Engineer: The target is a DUF4902 domain-containing protein from Serratia.

Target sequence: MNMTWLISFDIKTAGVETEKHLIVQADCLAMAEHGVKQMGATWWPELQQDEGEHWWCFDQGEVWFSAITLLEDVEFSILRGLGFLSLWQVSETPDGVIVRDEFGHCWQDYRR

Starting nanobody, numbered sequentially along the chain: EVQLVESGGGLVQAGGSLRLSCVASGIISYISEMAWYRQPPGNERDWVATIFLTSTKYADSVKGRFTVSRDNAKNTLYLQMNSLEPEDTATYYCWDRFLKIWGQGTLVTVSS

Predicted complex (target, then binder):
């Protein structure tokens, strides 16, 4: 079973706060949350402080996992049709959780 | 429009208990990180507790005495406060990180 969520992050750089939204698919909420935490903790290269499960401090700024919204099929289709939200699949391997986009690249392939 | 309304504050003797509620009005389709803060008279607003999904965190000063919980069906955030001390006297606020909104606050006064 593959479920779809809208993930919301708050991003703060140089005193300016913005929002970043993206779509995550995973087998269950716990898997989605695990993948989202990996994305947050590796948002930029220089993690200075892991403040806990949902907030990360970097040289460049701060990232929060702020909200998660379960999407029904029609909502997913509409949001994807607008074309500005990226889509990520979370899956589990023996070595941990992998977060891959629709082109087959892992989240971390874009980070360094 | 979503508003947060706190209730349950009042005057209580040291050693007593109170349960605070924060009700979100409006249509809510997301699950967000939510928190309790408090502002003692003449002081800055301090973090008390945070809840997101199954994760909870507490300030050291309240661990073991306060419990944060959430009823998603009622869109209600709770703070159970036990073994209250005079230094717990403050206006208590709830905070929704996704919408970045505060409630109006509810006053808790703990007398000796």
């Amino acid at each position: 079973m593959n479920m779809t969520w809208l993930i919301s992050f708050d991003i703060k750089t140089a005193g300016v706060e913005t929002e970043k939204h993206l779509i995550v698919q995973a087998d269950c909420l716990a898997m989605a949350e695990h993948g989202v935490k990996q994305m947050g903790a590796t948002w930029w290269p220089e993690l200075q402080q892991d403040e806990g499960e949902h907030w990360w401090c970097f040289d460049q700024g701060e990232v929060w996992f702020s909200a998660i919204t379960l999407l029904e099929d029609v909502e997913f289709s509409i949001l994807r049709g607008l074309g500005f939200l990226s889509l990520w699949q979370v899956s589990e391997t023996p070595d941990g959780v992998i977060v891959r986009d629709e082109f087959g690249h892992c989240w971390q392939d874009y980070r360094r | 429009e979503v508003q947060l309304v706190e209730s349950g504050g009042g005057l209580v003797q040291a050693g007593g208990s109170l349960r605070l509620s924060c009700v979100a009005s409006g249509i809510i389709s997301y699950i967000s990180e939510m928190a309790w803060y408090r502002q003692p008279p003449g002081n800055e607003r301090d973090w008390v507790a945070t809840i997101f999904l199954t994760s909870t965190k507490y300030a050291d000063s309240v661990k073991g005495r306060f419990t944060v919980s959430r009823d998603n069906a009622k869109n209600t955030l709770y703070l159970q406060m036990n073994s209250l001390e005079p230094e717990d006297t403050a206006t208590y606020y709830c905070w929704d990180r996704f919408l970045k909104i505060w409630g109006q606050g509810t006053l808790v006064t703990v007398s000796s």

Analyst: All structures and outcomes here come from a predictive model rather than measurement, and real binding may differ.

Engineer: In the first trial, does changing the binder's Ser29 to Arg make it stick better?

Analyst: Yes, predicted binding improves. In CDR1, serine only grazes the target's Thr69. Arginine lies against that residue, hydrogen-bonds to the backbone of Leu70 and forms a salt bridge with Glu75 on a target helix. Its length and positive charge probably reach partners that serine cannot. This becomes the current lead.

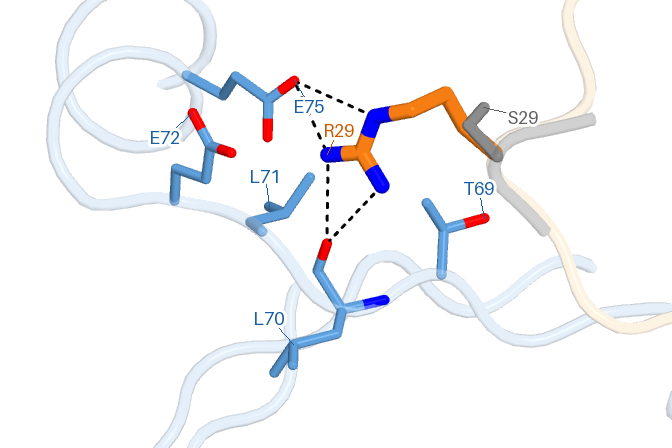
Binder Ser29 to Arg beside target Thr69, Leu70 and Glu75, with the old side chain gray, the new one orange and target residues blue. Each close-up shows one of several predicted models, with close polar atoms joined by dashes; a bond that most other predictions lack is treated as absent in the text.

Engineer: Does Phe98 to Tyr, in CDR3, damage the interface?

Analyst: No, predicted binding holds. Both rings rest against Ser8 and Ala67 on the target's strands. Tyrosine also reaches target His21, without a clear benefit, so the current lead stays.

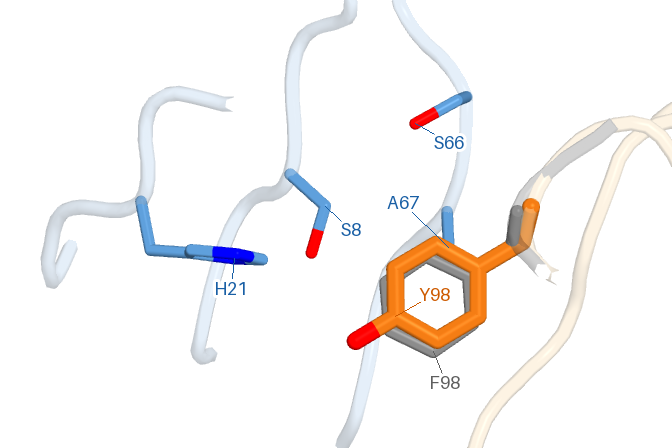
Binder Phe98 to Tyr near target Ser8, His21 and Ala67.

Engineer: With the binder's Glu33 changed to Gln, does it bind less well than the current lead?

Analyst: No, it is expected to bind about as well. This CDR1 residue keeps its backbone-to-backbone hydrogen bond with target Ser66, and the amide adds one to the backbone of Phe65. That brings no evident gain, and the change is set aside.

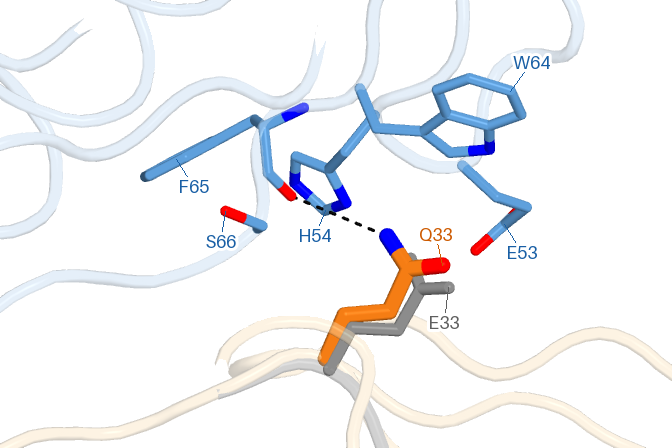
Binder Glu33 to Gln near target Phe65 and Ser66.

Engineer: How would Tyr30 to Glu, together with Arg97 to Asn, affect engagement with the target?

Analyst: Modelled engagement is about unchanged. In CDR1, glutamate touches target Ala67 as tyrosine does. In CDR3, arginine has a salt bridge to target Asp10 and leans on Trp64 and Ser66, whereas asparagine only brushes Asp10 and Trp64. The binder's Lys100 also loses its salt bridge to target Glu19, while its Leu53 gains contact with target Leu29. The lost bridges may be dispensable or offset; neither change is kept.

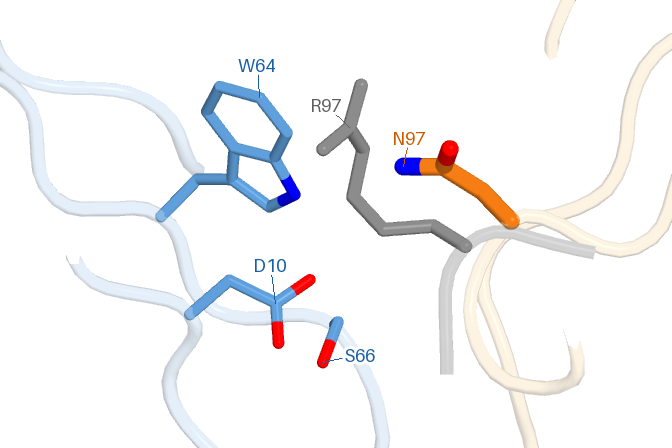
Binder Arg97 to Asn near target Asp10, Trp64 and Ser66.

Engineer: Does Ser32 to Tyr make the binder stick better?

Analyst: No, predicted binding is far worse. This CDR1 serine sits lightly against target Ser66 and Ala67, and with tyrosine the model cannot place the binder reliably. Since the neighboring binder residues 31 and 33 bond to the backbone of that strand, a bulky ring between them may disrupt the pairing. Serine stays.

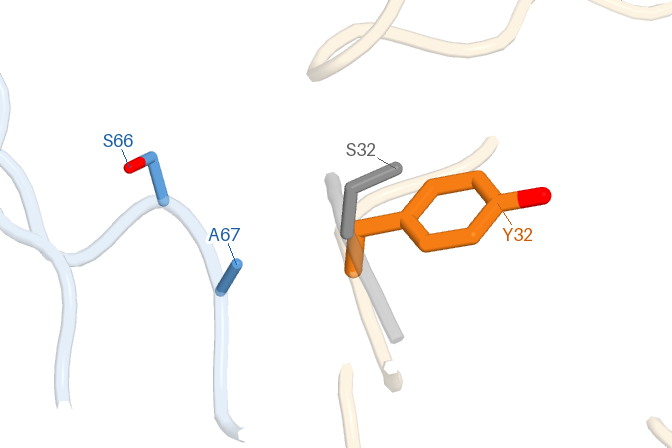
Binder Ser32 to Tyr near target Ser66 and Ala67.

Engineer: Does Ser55 to Leu, in CDR2, harm the interface?

Analyst: No, binding is expected to hold. Serine skims Glu53 and His54 in a target loop, and leucine makes fuller contact with both. Extra hydrophobic surface seems to earn little against these polar residues, so the current lead is unchanged.

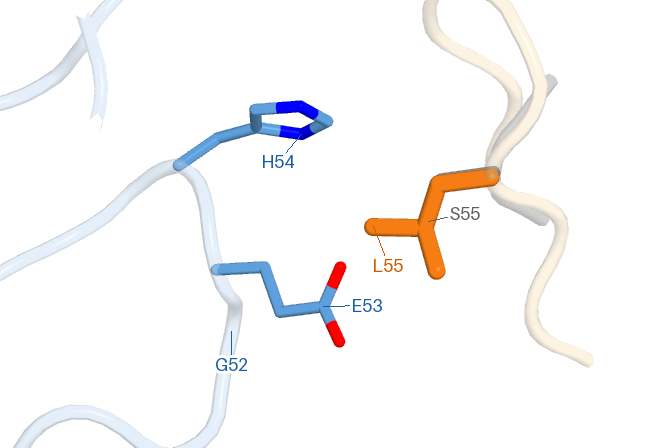
Binder Ser55 to Leu near target Glu53 and His54.

Engineer: Does the Phe98 to His variant bind less well than the current lead?

Analyst: No, about as well in the prediction. The smaller, more polar ring keeps target Ala67 but lets go of Ser8, suggesting that the Ser8 contact is not essential. The change is not adopted.

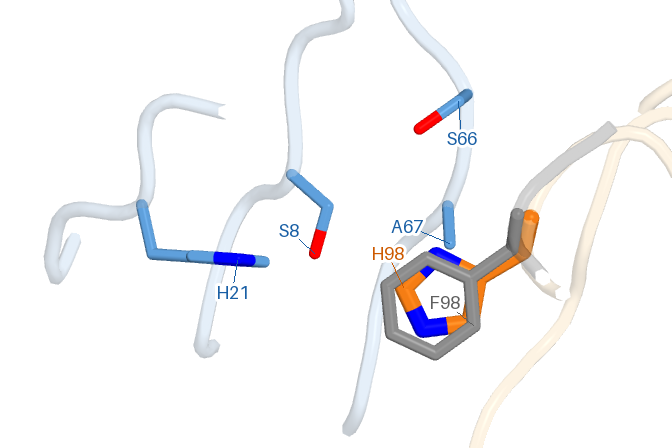
Binder Phe98 to His near target Ser8 and Ala67.

Engineer: What would Tyr30 to Met do to engagement?

Analyst: Computed engagement stays roughly the same. Methionine takes over tyrosine's contact with target Ala67, whose small methyl group apparently needs no aromatic partner here. The current lead stands.

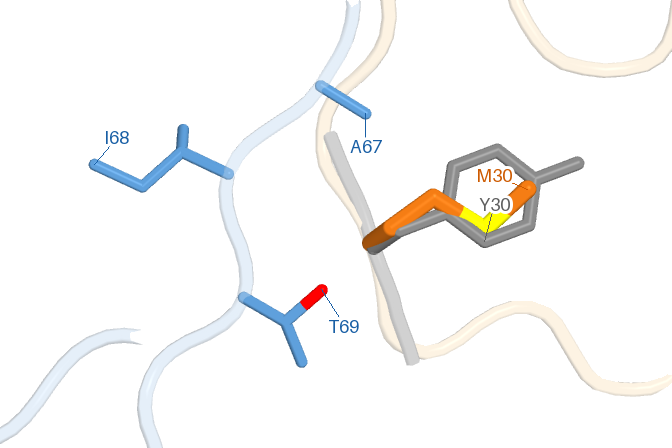
Binder Tyr30 to Met near target Ala67, Ile68 and Thr69.

Engineer: Do Arg29 to Phe and Glu33 to Gln, made together, help the binder stick?

Analyst: No, predicted binding gets worse. Phenylalanine only grazes target Thr69 and cannot supply arginine's hydrogen bond to Leu70 or salt bridge to Glu75. Glutamine again bonds to the backbone of target Phe65, and also rests against Ser66. Because Gln33 alone makes little difference on this same design, losing arginine is the likely cause. Both changes are dropped.

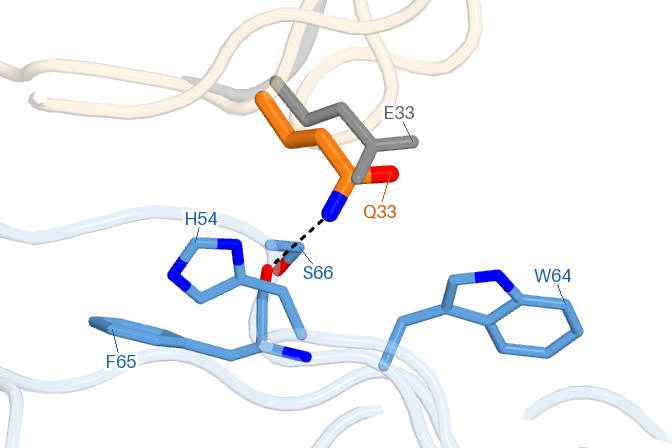
Binder Glu33 to Gln near target Trp64, Phe65 and Ser66.

Engineer: Is Phe98 to Leu damaging to the interface?

Analyst: No, modelled binding holds. Like histidine, leucine retains target Ala67 and gives up Ser8, so an aromatic ring seems optional here. Phenylalanine remains in the current lead.

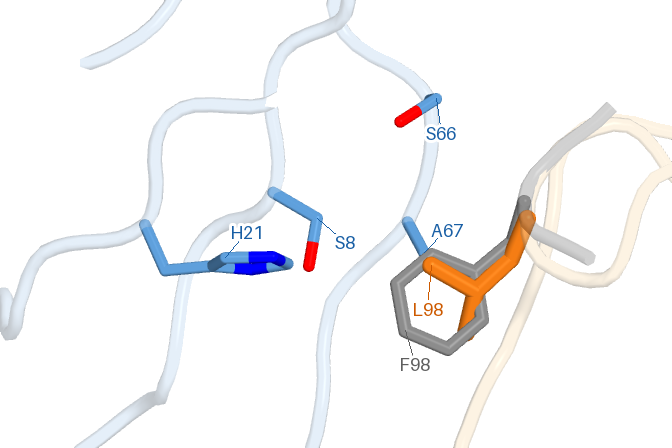
Binder Phe98 to Leu near target Ser8 and Ala67.

Engineer: Does a variant with both Tyr30 to Gln and Phe98 to Tyr bind less well?

Analyst: No, it is predicted to bind better, and it becomes the current lead. Gln30 preserves the contact with target Ala67, while Tyr98 keeps Ser8 and Ala67 and adds Ser66. Tyr98 alone makes little difference and Gln30 has no separate trial, so the gain could come from glutamine or from the combination. The contacts do not settle it.

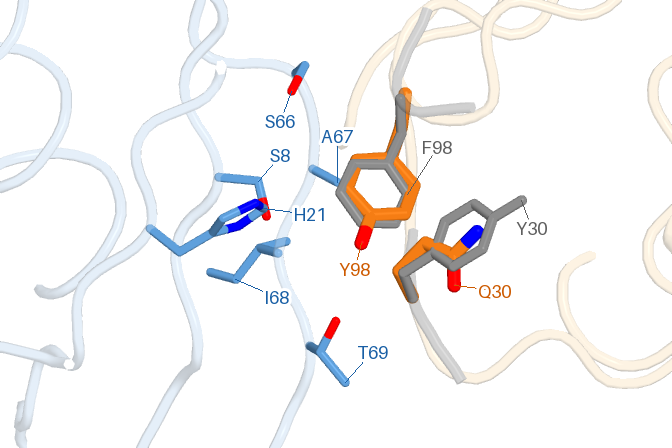
Binder Tyr30 to Gln and Phe98 to Tyr near target Ser8, Ser66 and Ala67.

Engineer: How would Thr54 to Ser, in CDR2, alter engagement?

Analyst: Expected engagement is much the same. Threonine has no consistent partner, while serine hydrogen-bonds to the target's Glu33, on a helix. Such a bond may do little more than replace bonds to water. Threonine stays.

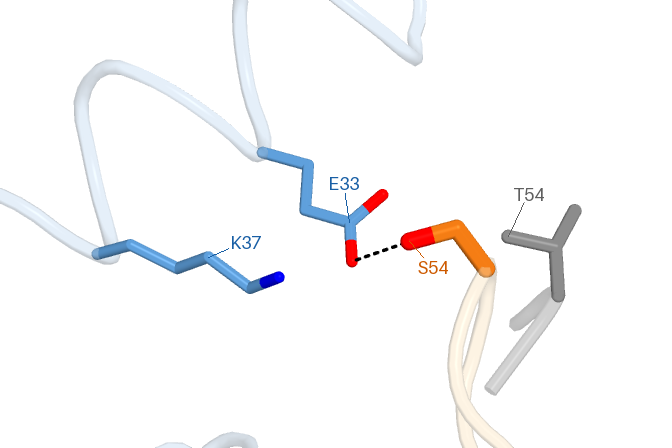
Binder Thr54 to Ser near target Glu33 and Lys37.

Engineer: Does Phe52 to Tyr give a tighter hold on the target?

Analyst: No, predicted binding is far worse. This CDR2 phenylalanine nestles against target His54 and the strand running through Phe65, Ser66, Ala67 and Ile68. Tyrosine loses that strand, touching just Glu53 and His54. The binder's Lys57 also loses its hydrogen bond to the backbone of target Glu51, though Thr54 gains contact with target Glu33. The added hydroxyl probably does not fit this snug, largely nonpolar site, and the change is discarded.

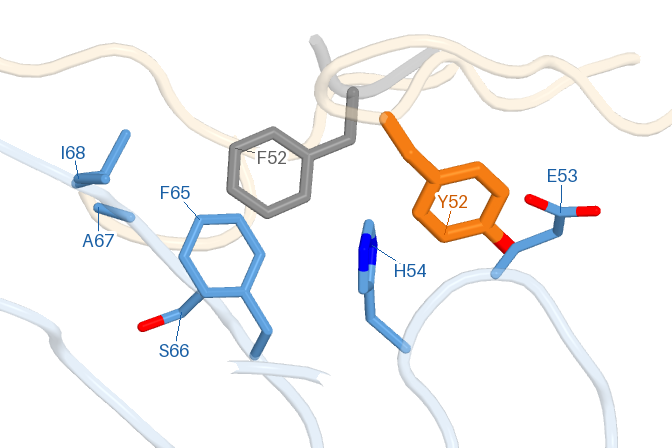
Binder Phe52 to Tyr near target His54, Phe65, Ala67 and Ile68.

Engineer: Does changing the binder's Glu33 to Asn damage the interface?

Analyst: No, the prediction is that binding benefits. Asparagine keeps the backbone pairing with target Ser66, settles against that residue and adds a hydrogen bond to the backbone of Phe65, although the binder's Arg97 loses touch with Ser66. Glutamine makes similar contacts in an earlier design without a gain, so the new bond alone is no explanation; the shorter amide may fit with less strain. This is now the current lead.

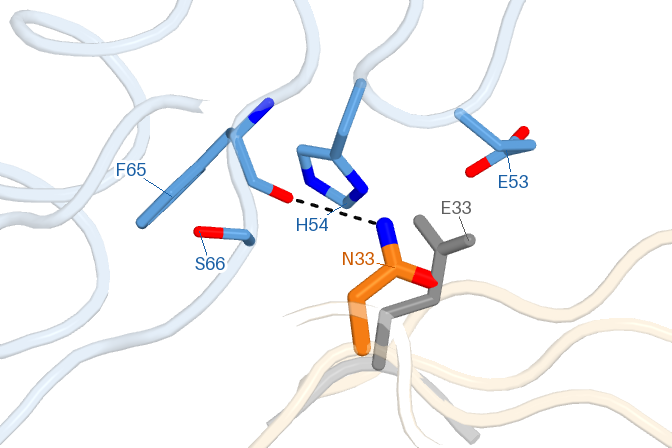
Binder Glu33 to Asn near target Phe65 and Ser66.

Engineer: On this background, does Thr54 to Ser bind less well?

Analyst: No, it is modelled as binding about equally well. Threonine now brushes target Glu33, and serine again hydrogen-bonds to it without a clear return. The change is left out.

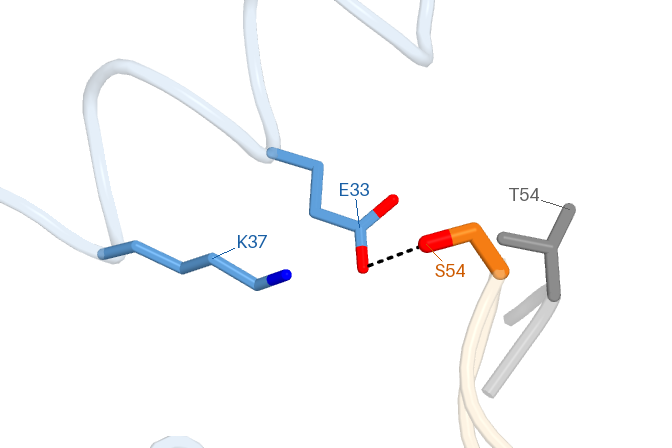
Binder Thr54 to Ser beside target Glu33 and Lys37.

Engineer: How would Phe52 to Met with Lys57 to Glu, both in CDR2, affect engagement?

Analyst: Predicted engagement weakens greatly, and no dependable bound arrangement emerges. The pair removes the ring lying against target His54 and Phe65 through Ile68, along with the lysine that bonds to the backbone of Glu51 and touches Glu53. This trial cannot divide the blame, and neither change is kept.

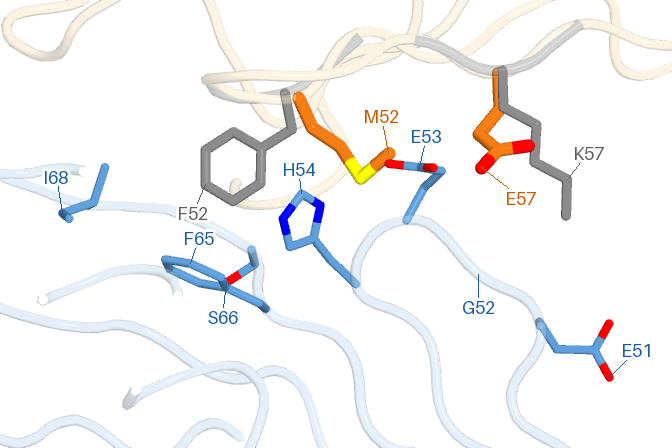
Binder Phe52 to Met and Lys57 to Glu, laid onto the earlier design's pose, near target Glu51, Glu53, His54, Phe65 and Ile68.

Engineer: Does Phe52 to Met by itself make the binder stick better?

Analyst: No, computed binding is worse. Methionine retains only target His54. The binder's Asn33 gains contact with target Phe65, and Thr54 forms hydrogen bonds to target Glu33, but these do not compensate. A flexible chain apparently cannot replace the flat ring against the strand, so phenylalanine stays.

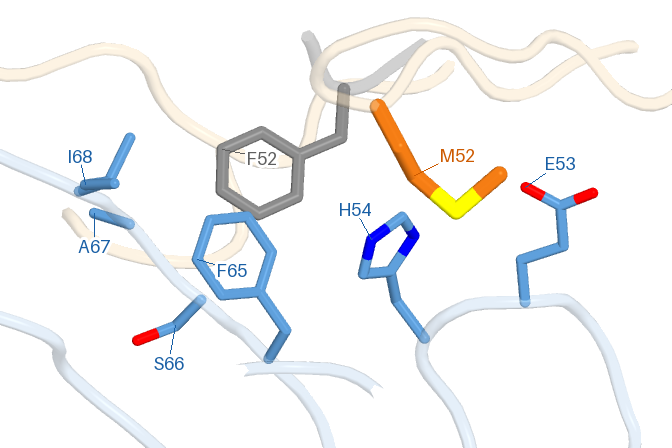
Binder Phe52 to Met near target His54, Phe65, Ala67 and Ile68.

Engineer: Does Arg97 to Tyr hurt the interface?

Analyst: Yes, predicted binding suffers badly. Arginine rests against target Trp64, whereas tyrosine meets Trp55 instead. The binder's Phe52 loses target Ser66 and Ala67, and Asn33 no longer leans on Ser66. New contacts from binder Ser32, Asn33 and Thr54 do not rescue it. Asparagine at 97 is tolerated in the earlier pair, so the trouble may be a bulky ring shifting the binder, more than the missing charge. Arginine stays.

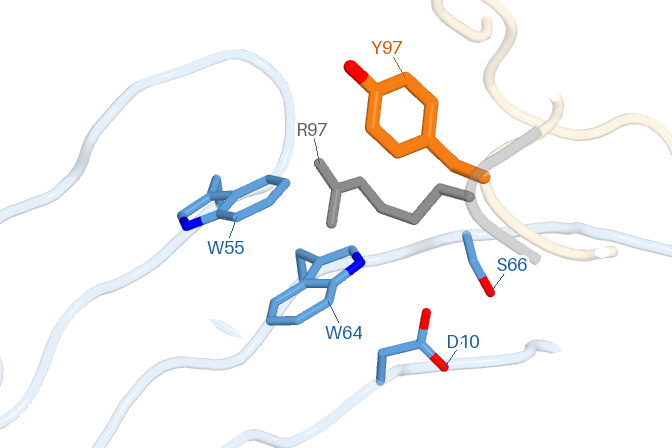
Binder Arg97 to Tyr near target Trp55, Trp64 and Ser66.

Engineer: Does Lys57 to Glu alone bind less well than the current lead?

Analyst: No, it is expected to bind about as well. Glutamate loses the hydrogen bond to the backbone of target Glu51 and still touches Glu53, now setting like charges close together. Meanwhile, binder Arg97 regains target Ser66. The contacts do not explain this tolerance, but it suggests that Met52 is the main liability in the earlier pair. The change is not adopted.

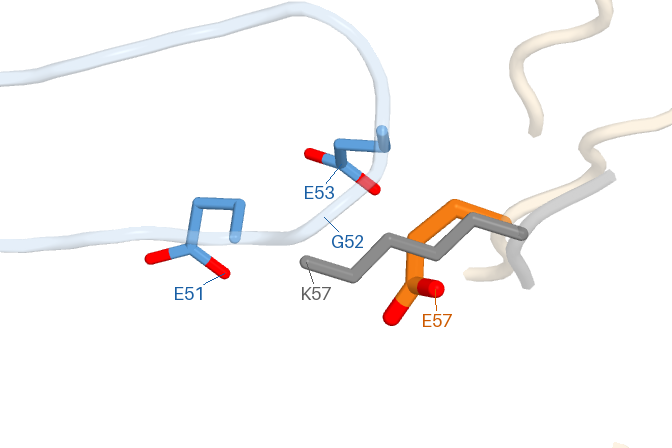
Binder Lys57 to Glu near target Glu51, Gly52 and Glu53.

Engineer: Which design comes out best overall?

Analyst: The one carrying Ser29 to Arg, Tyr30 to Gln, Glu33 to Asn and Phe98 to Tyr. It is predicted to bind far better than the start, with a confidently modelled interface.

Final sequence: EVQLVESGGGLVQAGGSLRLSCVASGIIRQISNMAWYRQPPGNERDWVATIFLTSTKYADSVKGRFTVSRDNAKNTLYLQMNSLEPEDTATYYCWDRYLKIWGQGTLVTVSS

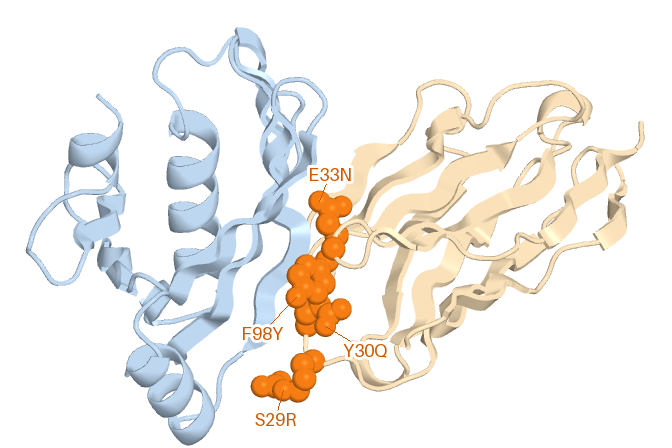
The whole final complex, with the target pale blue, the binder pale orange and side chains that differ from the start as orange spheres.

Engineer: What does this target want from a binder?

Analyst: The predictions favor a close fit along the target strand from Trp64 to Leu70. The binder's Ile31 and Asn33 pair backbones with target Ile68 and Ser66, and the short amide at 33 also bonds to Phe65. Binder Phe52 lays a plain aromatic ring across that strand and His54, with Leu53 alongside against target Leu29, Phe65 and Ile68. At binder position 29, a long positive side chain is favored, reaching the target's Leu70 backbone and Glu75.

Gln30 and Tyr98 are favored together, though both positions accept several side chains. Binder positions 54, 55 and 57 tolerate the replacements tried, and extra contacts from 54 or 55 bring no clear gain. Arg97 lies against target Trp64 and Lys100 forms salt bridges with target Asp10 and Glu19, though those bridges are not shown to be essential.

The predictions argue against tyrosine at binder position 32 or 97, where bulk seems to disturb the fit, against exchanging Arg29 for phenylalanine, and against replacing Phe52, even with something as similar as tyrosine.